The starting design is a nanobody set against a macro domain-containing protein.

Target: MDFREIQQDLFAMDDHYTLAHCISADARMGAGIAVQFRQRFGLEILQEQAQQEPLEIGQCYSVGRTLNLVTKAKFSNKPTYQSFTRAVESMRDICVRDGLNKLAMPQIGCGLDRLKWDKVRGIIQDAFAETDVEIVVCTL

Starting binder: QVQLVESGGGLVRTGGSLRLSCAASGSSLSRYLVKWYRQAPGLQREWIATILPRDRSQYASSVEGRFTGSRENEETVYLYLNNLEPEDTAVYYCEVQSIKTGEYYWGQGTQVTVSS

Computed backbone of the complex, before any changes:
Amino acid sequence: MDFREIQQDLFAMDDHYTLAHCISADARMGAGIAVQFRQRFGLEILQEQAQQEPLEIGQCYSVGRTLNLVTKAKFSNKPTYQSFTRAVESMRDICVRDGLNKLAMPQIGCGLDRLKWDKVRGIIQDAFAETDVEIVVCTL
Amino acid sequence: QVQLVESGGGLVRTGGSLRLSCAASGSSLSRYLVKWYRQAPGLQREWIATILPRDRSQYASSVEGRFTGSRENEETVYLYLNNLEPEDTAVYYCEVQSIKTGEYYWGQGTQVTVSS
Repeated sequence: MDFREIQQDLFAMDDHYTLAHCISADARMGAGIAVQFRQRFGLEILQEQAQQEPLEIGQCYSVGRTLNLVTKAKFSNKPTYQSFTRAVESMRDICVRDGLNKLAMPQIGCGLDRLKWDKVRGIIQDAFAETDVEIVVCTL
Repeated sequence: QVQLVESGGGLVRTGGSLRLSCAASGSSLSRYLVKWYRQAPGLQREWIATILPRDRSQYASSVEGRFTGSRENEETVYLYLNNLEPEDTAVYYCEVQSIKTGEYYWGQGTQVTVSS
């Protein structure tokens, strides 16, 4: 695993990078960076499913170029470190199985979700420790 | 448990076209995220397409403009391969992920061989 934190617009990363973000099980994507993911990528299939039955907390859903980590029940809720960790491990499993070797993300789980970056960083690094995945964390 | 069957592969000349299909036995694909991968001899699997509704499907740069996916009904997803080149020779797989459970399933693959 190669892990880097850079000052960069996440959406300016070249198209070889798969882009990750956190969402709620209701797939509202109504605040934060999830709004841009929803607007830029075809994520309505997740929203259509969530209208019928919520997405599974602790799962990651791969839609095109995006990885969508389900970390909480409702858009206004907060994740726990446990639900976040399960979703990150699900994302790792997808990357290994599907050969996704280049991953870019914001400081997921932080900001509006209130998880602490130093703990989140540790969770991500631990989950990917035995992989050869390149991870780039983009901040503005 | 879902069993997937890919079909439509074959031998074709450079510049030719094929239509691949991915069908699920025992369930509709309407609630699945569907992707296409390929694996050439001696190489790792390569993602090539994610099939989304409303012409929102996404493609690897190596195939963009030549390959087109569609969901023409709830049971089958297609991948149209146009202007094929010898480097497109590979086994093509569909992969599905249940939107409800997150579980993954792969098919056996279908061989595409492109001759000069």

Numbering runs sequentially along each chain, without antibody conventions. All the structures and binding effects here come from computation, with none measured at the bench.

The binder's CDR3 lies along a target strand, with Q97 and I99 hydrogen-bonding around the target's Y61. CDR1 and CDR2 meet the target helix bearing I45, E48 and Q49, while binder residues Y37 and Y104 reach a second helix, bearing I94, R97 and D98.

Trial 1 makes S30T and K100S, and the predicted effect is strongly favorable for binding. In CDR3, S100 replaces lysine's salt bridge to target E53 with a hydrogen bond. In CDR1, the backbone of T30 now bonds to target Q49, and the binder's R31 moves its bond from target Q52 to Q49. Perhaps the shorter serine lets CDR1 settle closer. Both changes are carried forward.

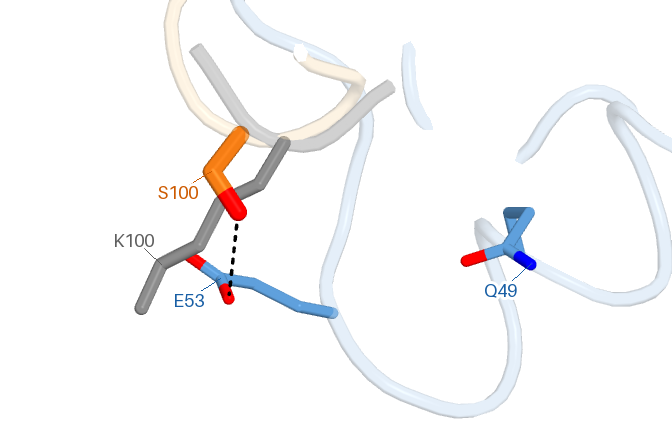
K100S beside target Q49 and E53, with the old side chain gray, the new one orange and target residues blue. In every panel, a dashed line is a polar contact in that particular model; some don't hold up in repeat predictions, and the text doesn't count them.

Trial 2 combines T50V, L52F, S100L and G102A, which seem, in the model, to diminish affinity sharply against the best design so far. No reliable placement emerges. Valine and leucine lack the hydroxyls with which T50 and S100 bonded to target G64 and E53, and phenylalanine may crowd target I45.

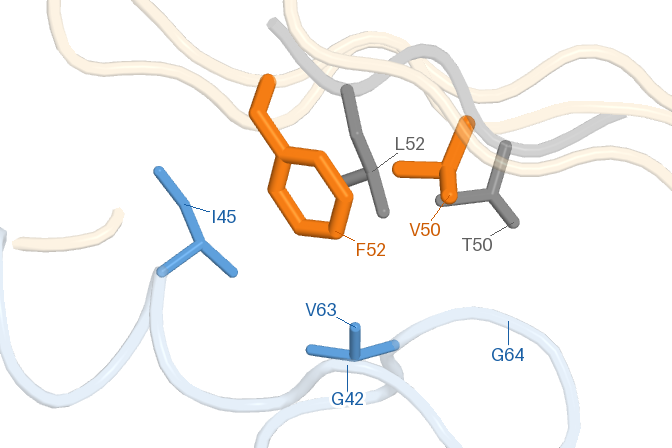
L52F and T50V with target G42, I45, V63 and G64.

In trial 3, the Q58L, I99F, Y104F form is predicted to grip the target more tightly. F99 keeps the backbone bond to target Y61 and extends its reach to I45, L46 and L55, plausibly filling a hydrophobic hollow better than isoleucine. L58 gives up a hydrogen bond to target F41, and F104 keeps tyrosine's contacts. All three changes join the best design so far.

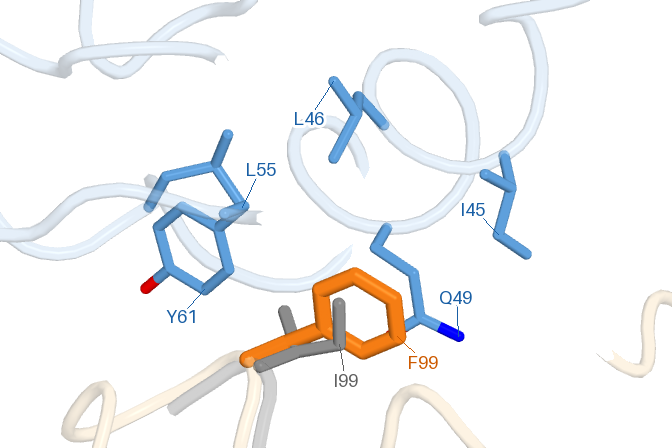
I99F among target I45, L46, Q49, L55 and Y61.

Trial 4 brings R31K, R54K and G102Q, and the modeled complex suggests that they loosen binding greatly. The binder's R31 had engaged target Q49, Q52 and E53, but lysine holds none of them steadily, so charge alone seems insufficient without arginine's broad hydrogen-bonding head. K54 also loses the salt bridge to target E48, while Q102 gains contacts with target G58 and Q59.

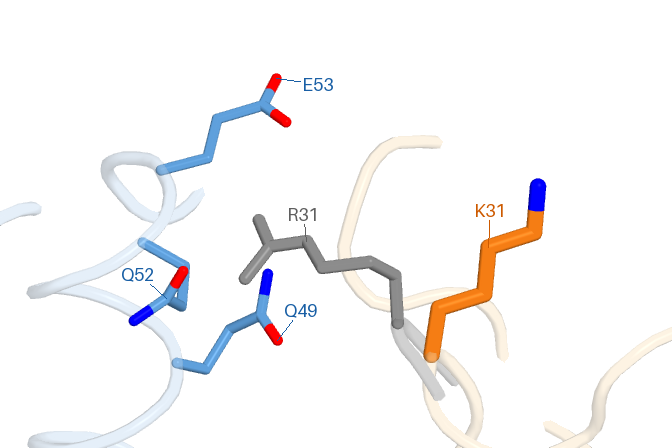
R31K beside target Q49, Q52 and E53.

Trial 5 puts E95K, S98M and G102S into CDR3, greatly weakening predicted binding. Reversing the charge near target D98 looks sensible, but the target's positive R97 is next door. With the complex left uncertain, contacts cannot settle the cause.

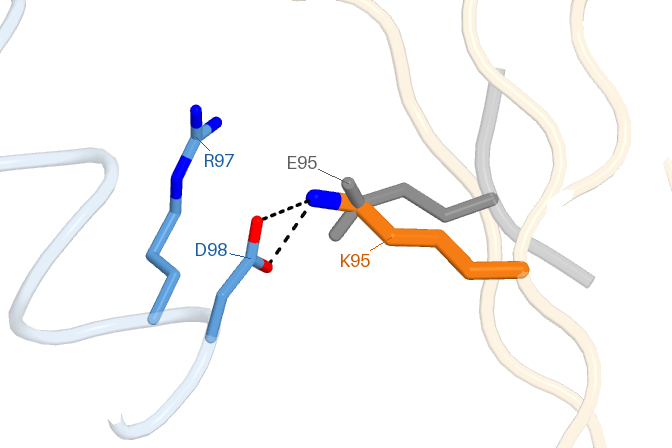
E95K near target R97 and D98.

Trial 6 makes T30S, R31N and F104Y, with a strongly unfavorable computed effect. N31 keeps a hydrogen bond to target Q49 but loses E53, and S30 lets go of Q49. Y104 contacts what phenylalanine did, so CDR1 is the likelier cause.

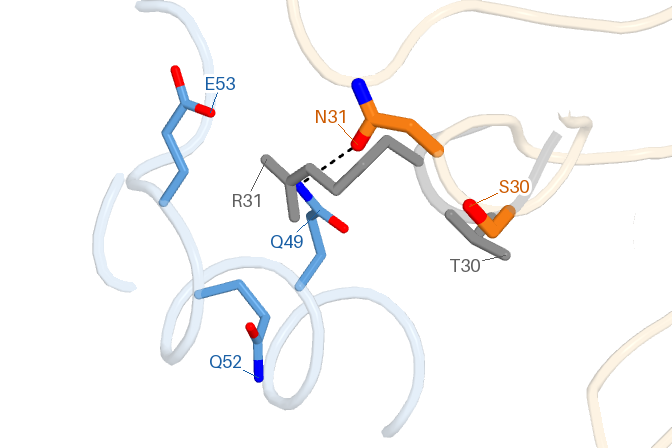
R31N and T30S with target Q49, Q52 and E53.

In trial 7, R54V, E95D and S100M seem to leave predicted affinity about intact. V54 trades the salt bridge with target E48 for contact with Q49 and Q52, while CDR1 loses its bonds to Q49. M100 only grazes target E53, and D95 still faces a like charge in target D98. Gains and losses may cancel, and the best design so far stands.

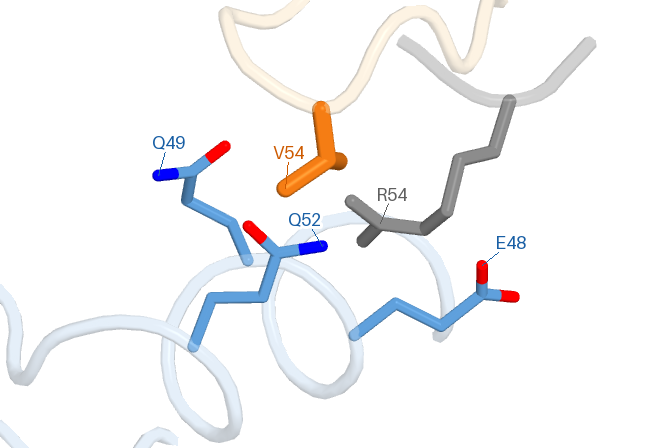
R54V with target E48, Q49 and Q52, the old binder laid onto the new pose.

Trial 8's L33W, T50F, F104L form is expected to grip far less tightly. W33 reaches target L46, Q49, L55 and Y61, the surface the binder's F99 already uses, so the rings may compete. F50 loses the bond to target G64, and CDR1 again releases Q49. L104 still touches target I94 and R97.

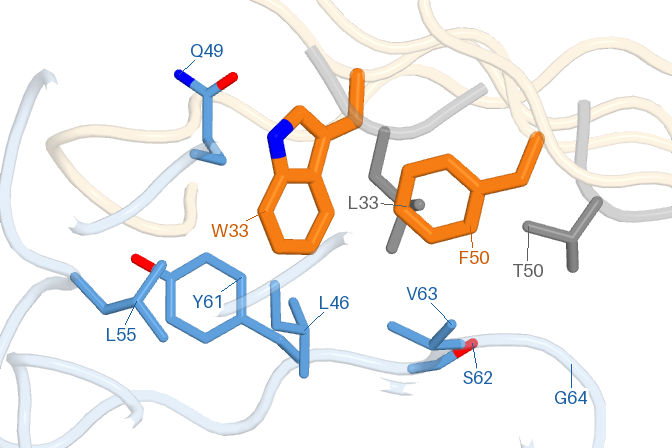
L33W and T50F with target L46, Q49, L55, Y61, V63 and G64.

Trial 9 combines R31K, L33T, S100Y and F104Y, and modeling suggests much looser binding. The binder finds no dependable position. Both residues that bonded to target E53 are replaced, and threonine offers target V63 less hydrophobic surface than leucine.

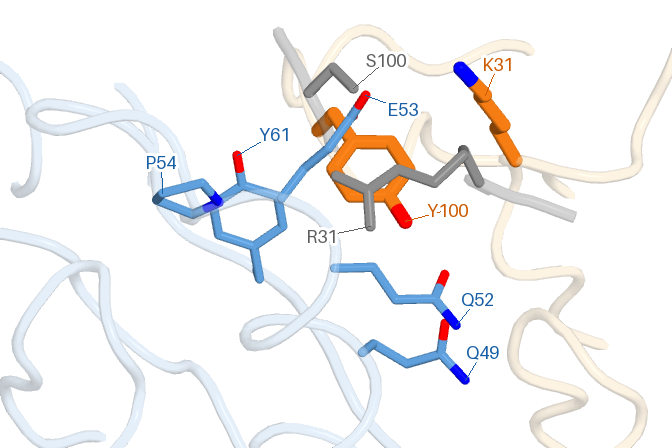
R31K and S100Y near target Q49, Q52 and E53.

Trial 10, Q97K and G102S in CDR3, weakens predicted binding severely and leaves the docking uncertain. The binder's Q97 bonded to the backbone of target C60 and lay against Y61, where a charge may be unwelcome. Serine could also restrict a turn that glycine allows.

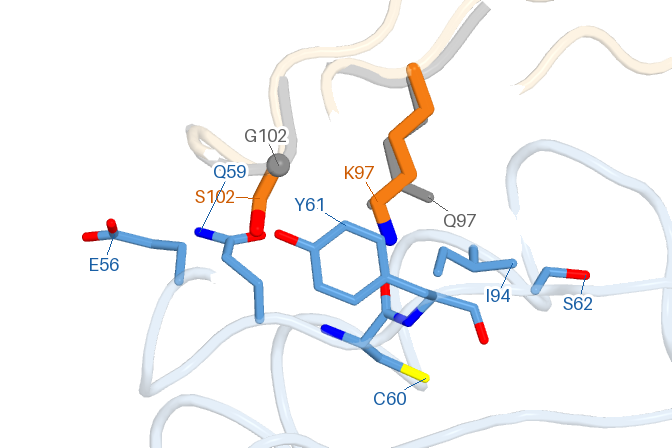
Q97K and G102S near target Q59, C60 and Y61, the variant laid onto the earlier pose.

Trial 11 makes L33R, P53R, R54I and F104Y, and the predicted effect is highly unfavorable. The model cannot place this binder with confidence. Arginines replace residues that touched target V63 and I45, and burying charge against such hydrophobic surface is usually costly.

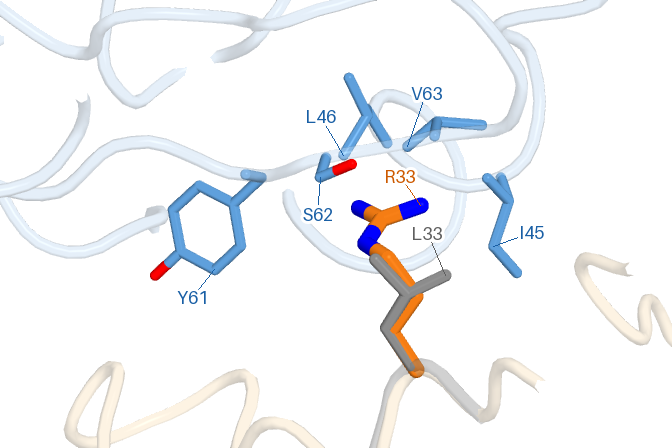
L33R near target I45, Y61 and V63, the variant laid onto the earlier pose.

In trial 12, Q97F, F99Y and T101V appear to cut computed affinity steeply. No trustworthy complex forms. F97 has no amide to offer the backbone of target C60, and Y99 might push a hydroxyl among target L46 and L55.

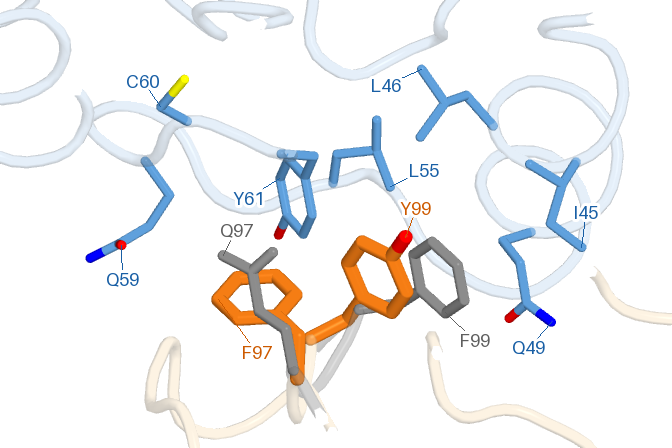
F99Y and Q97F with target L46, L55, C60 and Y61, the variant laid onto the earlier pose.

Trial 13's T50I, S98A, F99G, S100N form is predicted to hold far less tightly, and its placement is unresolved. Glycine removes the whole ring from the hollow beside target Y61, a likely cost, and isoleucine cannot reproduce threonine's bond to target G64.

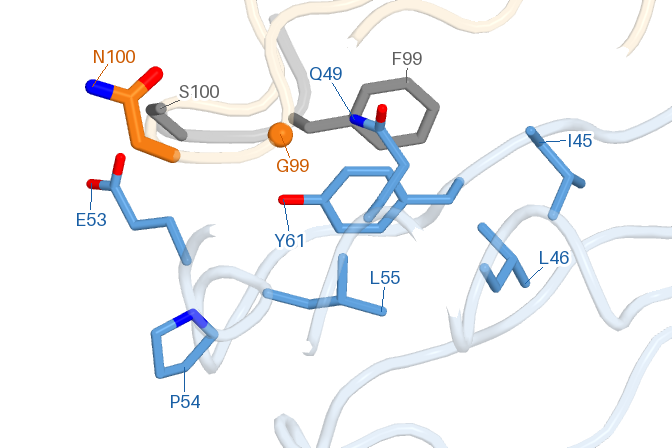
F99G and S100N with target I45, L46, E53, L55 and Y61.

Trial 14 brings L33D, L52I and F104Y, and the modeled complex points to much looser binding. The binder shifts: D33 bonds to target G64 instead of touching V63, I52 moves from target I45 to G64, and Y104 loses target I94. CDR1 gives up its bonds to target Q49. An acid facing hydrophobic V63 may drive the shift.

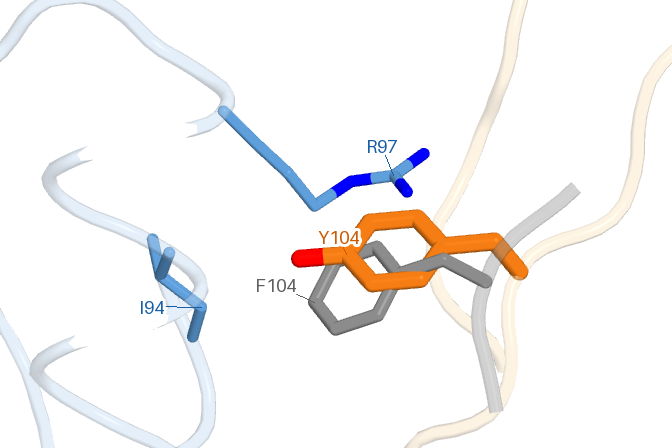
F104Y beside target I94 and R97.

Trial 15 places T30N and R31W in CDR1 and S100Y in CDR3, markedly weakening predicted binding. N30 and W31 merely brush the target, and Y100 rests against target E53 without serine's hydrogen bond. The binder's F99 also loses target L46 and L55. Bulk seems a poor substitute for polar bonds here.

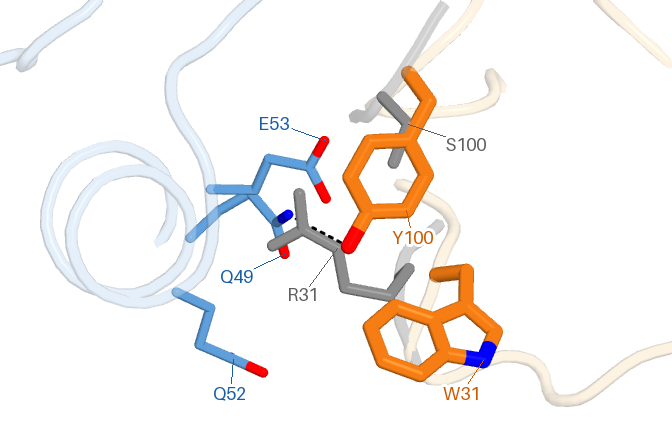
R31W and S100Y with target Q49, Q52 and E53.

Trial 16 makes R31N, L52F, T101L and F104T, with a heavily unfavorable predicted effect. No clear arrangement results, so the cause is uncertain. Asparagine cannot form arginine's salt bridge to target E53, and threonine would cover less of target I94 and R97.

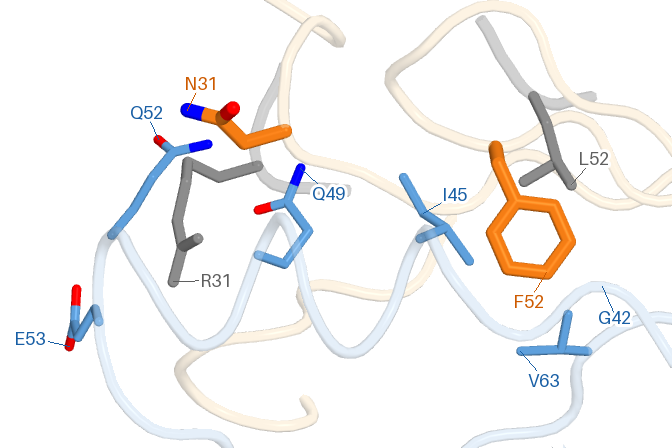
L52F and R31N near target I45, Q49 and E53, the variant laid onto the earlier pose.

In trial 17, L52I, P53G, R54K and S57A, all in CDR2, seem to enhance modeled affinity. I52 stays against target I45, while G53, K54 and A57 make no lasting contact, and the salt bridge to target E48 goes. Elsewhere, the binder's L33 regains target Y61 and its R45 leans against target R97. These contacts do not fully explain the gain, though a more flexible loop may help. All four changes are kept.

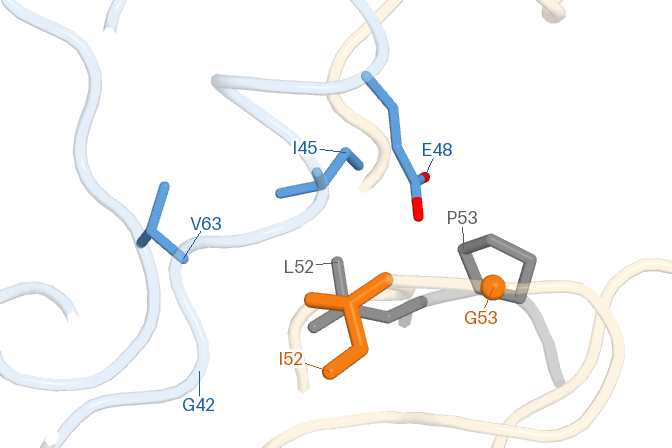
L52I and P53G with target G42, I45, E48 and V63.

Trial 18's L33Y, T50I, F99Y, F104L form is expected to grip much less tightly, and the model gives it no secure position. Tyrosines at binder positions 33 and 99 would both add bulk and a hydroxyl near target Y61, possibly overcrowding it.

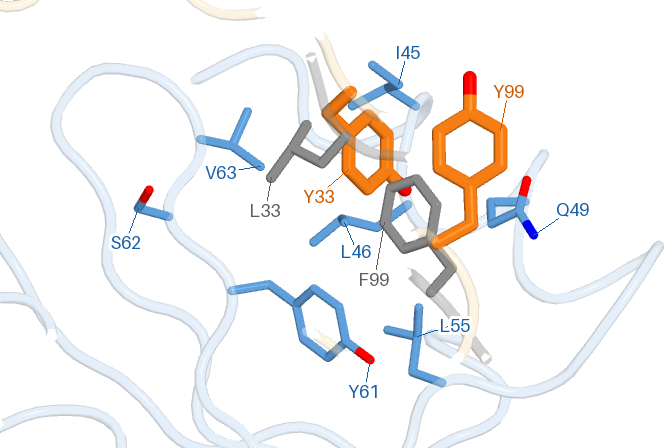
F99Y and L33Y with target I45, L46, L55, Y61 and V63.

The best design overall comes from trial 17 and includes the changes from trials 1 and 3. It is predicted to bind far better than the start, with a confidently modeled interface.

Final binder: QVQLVESGGGLVRTGGSLRLSCAASGSSLTRYLVKWYRQAPGLQREWIATIIGKDRALYASSVEGRFTGSRENEETVYLYLNNLEPEDTAVYYCEVQSFSTGEFYWGQGTQVTVSS

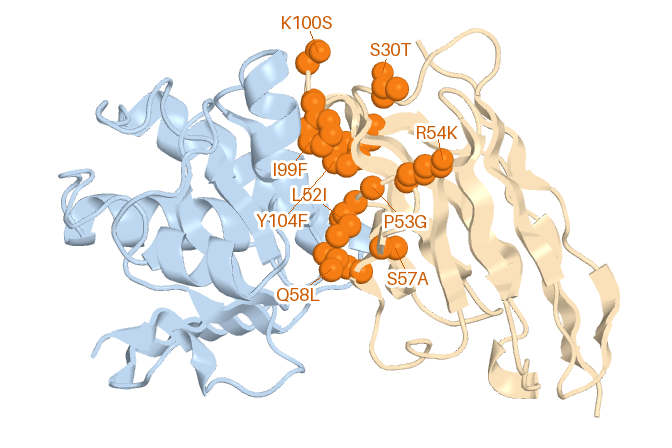
The whole final complex, with the target pale blue, the binder pale orange and side chains that differ from the start as orange spheres.

So what does this target want? The changes came in groups, so each preference is an inference. The predictions favor phenylalanine at binder position 99, in the hollow formed by target I45, L46, L55 and Y61, with glutamine at 97 bonding to the adjoining strand. They favor medium aliphatic side chains at 33 and 52, against target V63 and I45, and phenylalanine at 104, against target I94 and R97.

At the polar edge around target Q49 and E53, they favor arginine at binder position 31, supported by threonine at 30 and serine at 100. The binder's framework residues Y37 and R45 hold target D98, while the salt bridge to target E48 appears dispensable. The predictions argue against replacing the binder's R31 or Q97, putting charges or large rings at 33, and adding a hydroxyl to the ring at 99 or removing that ring.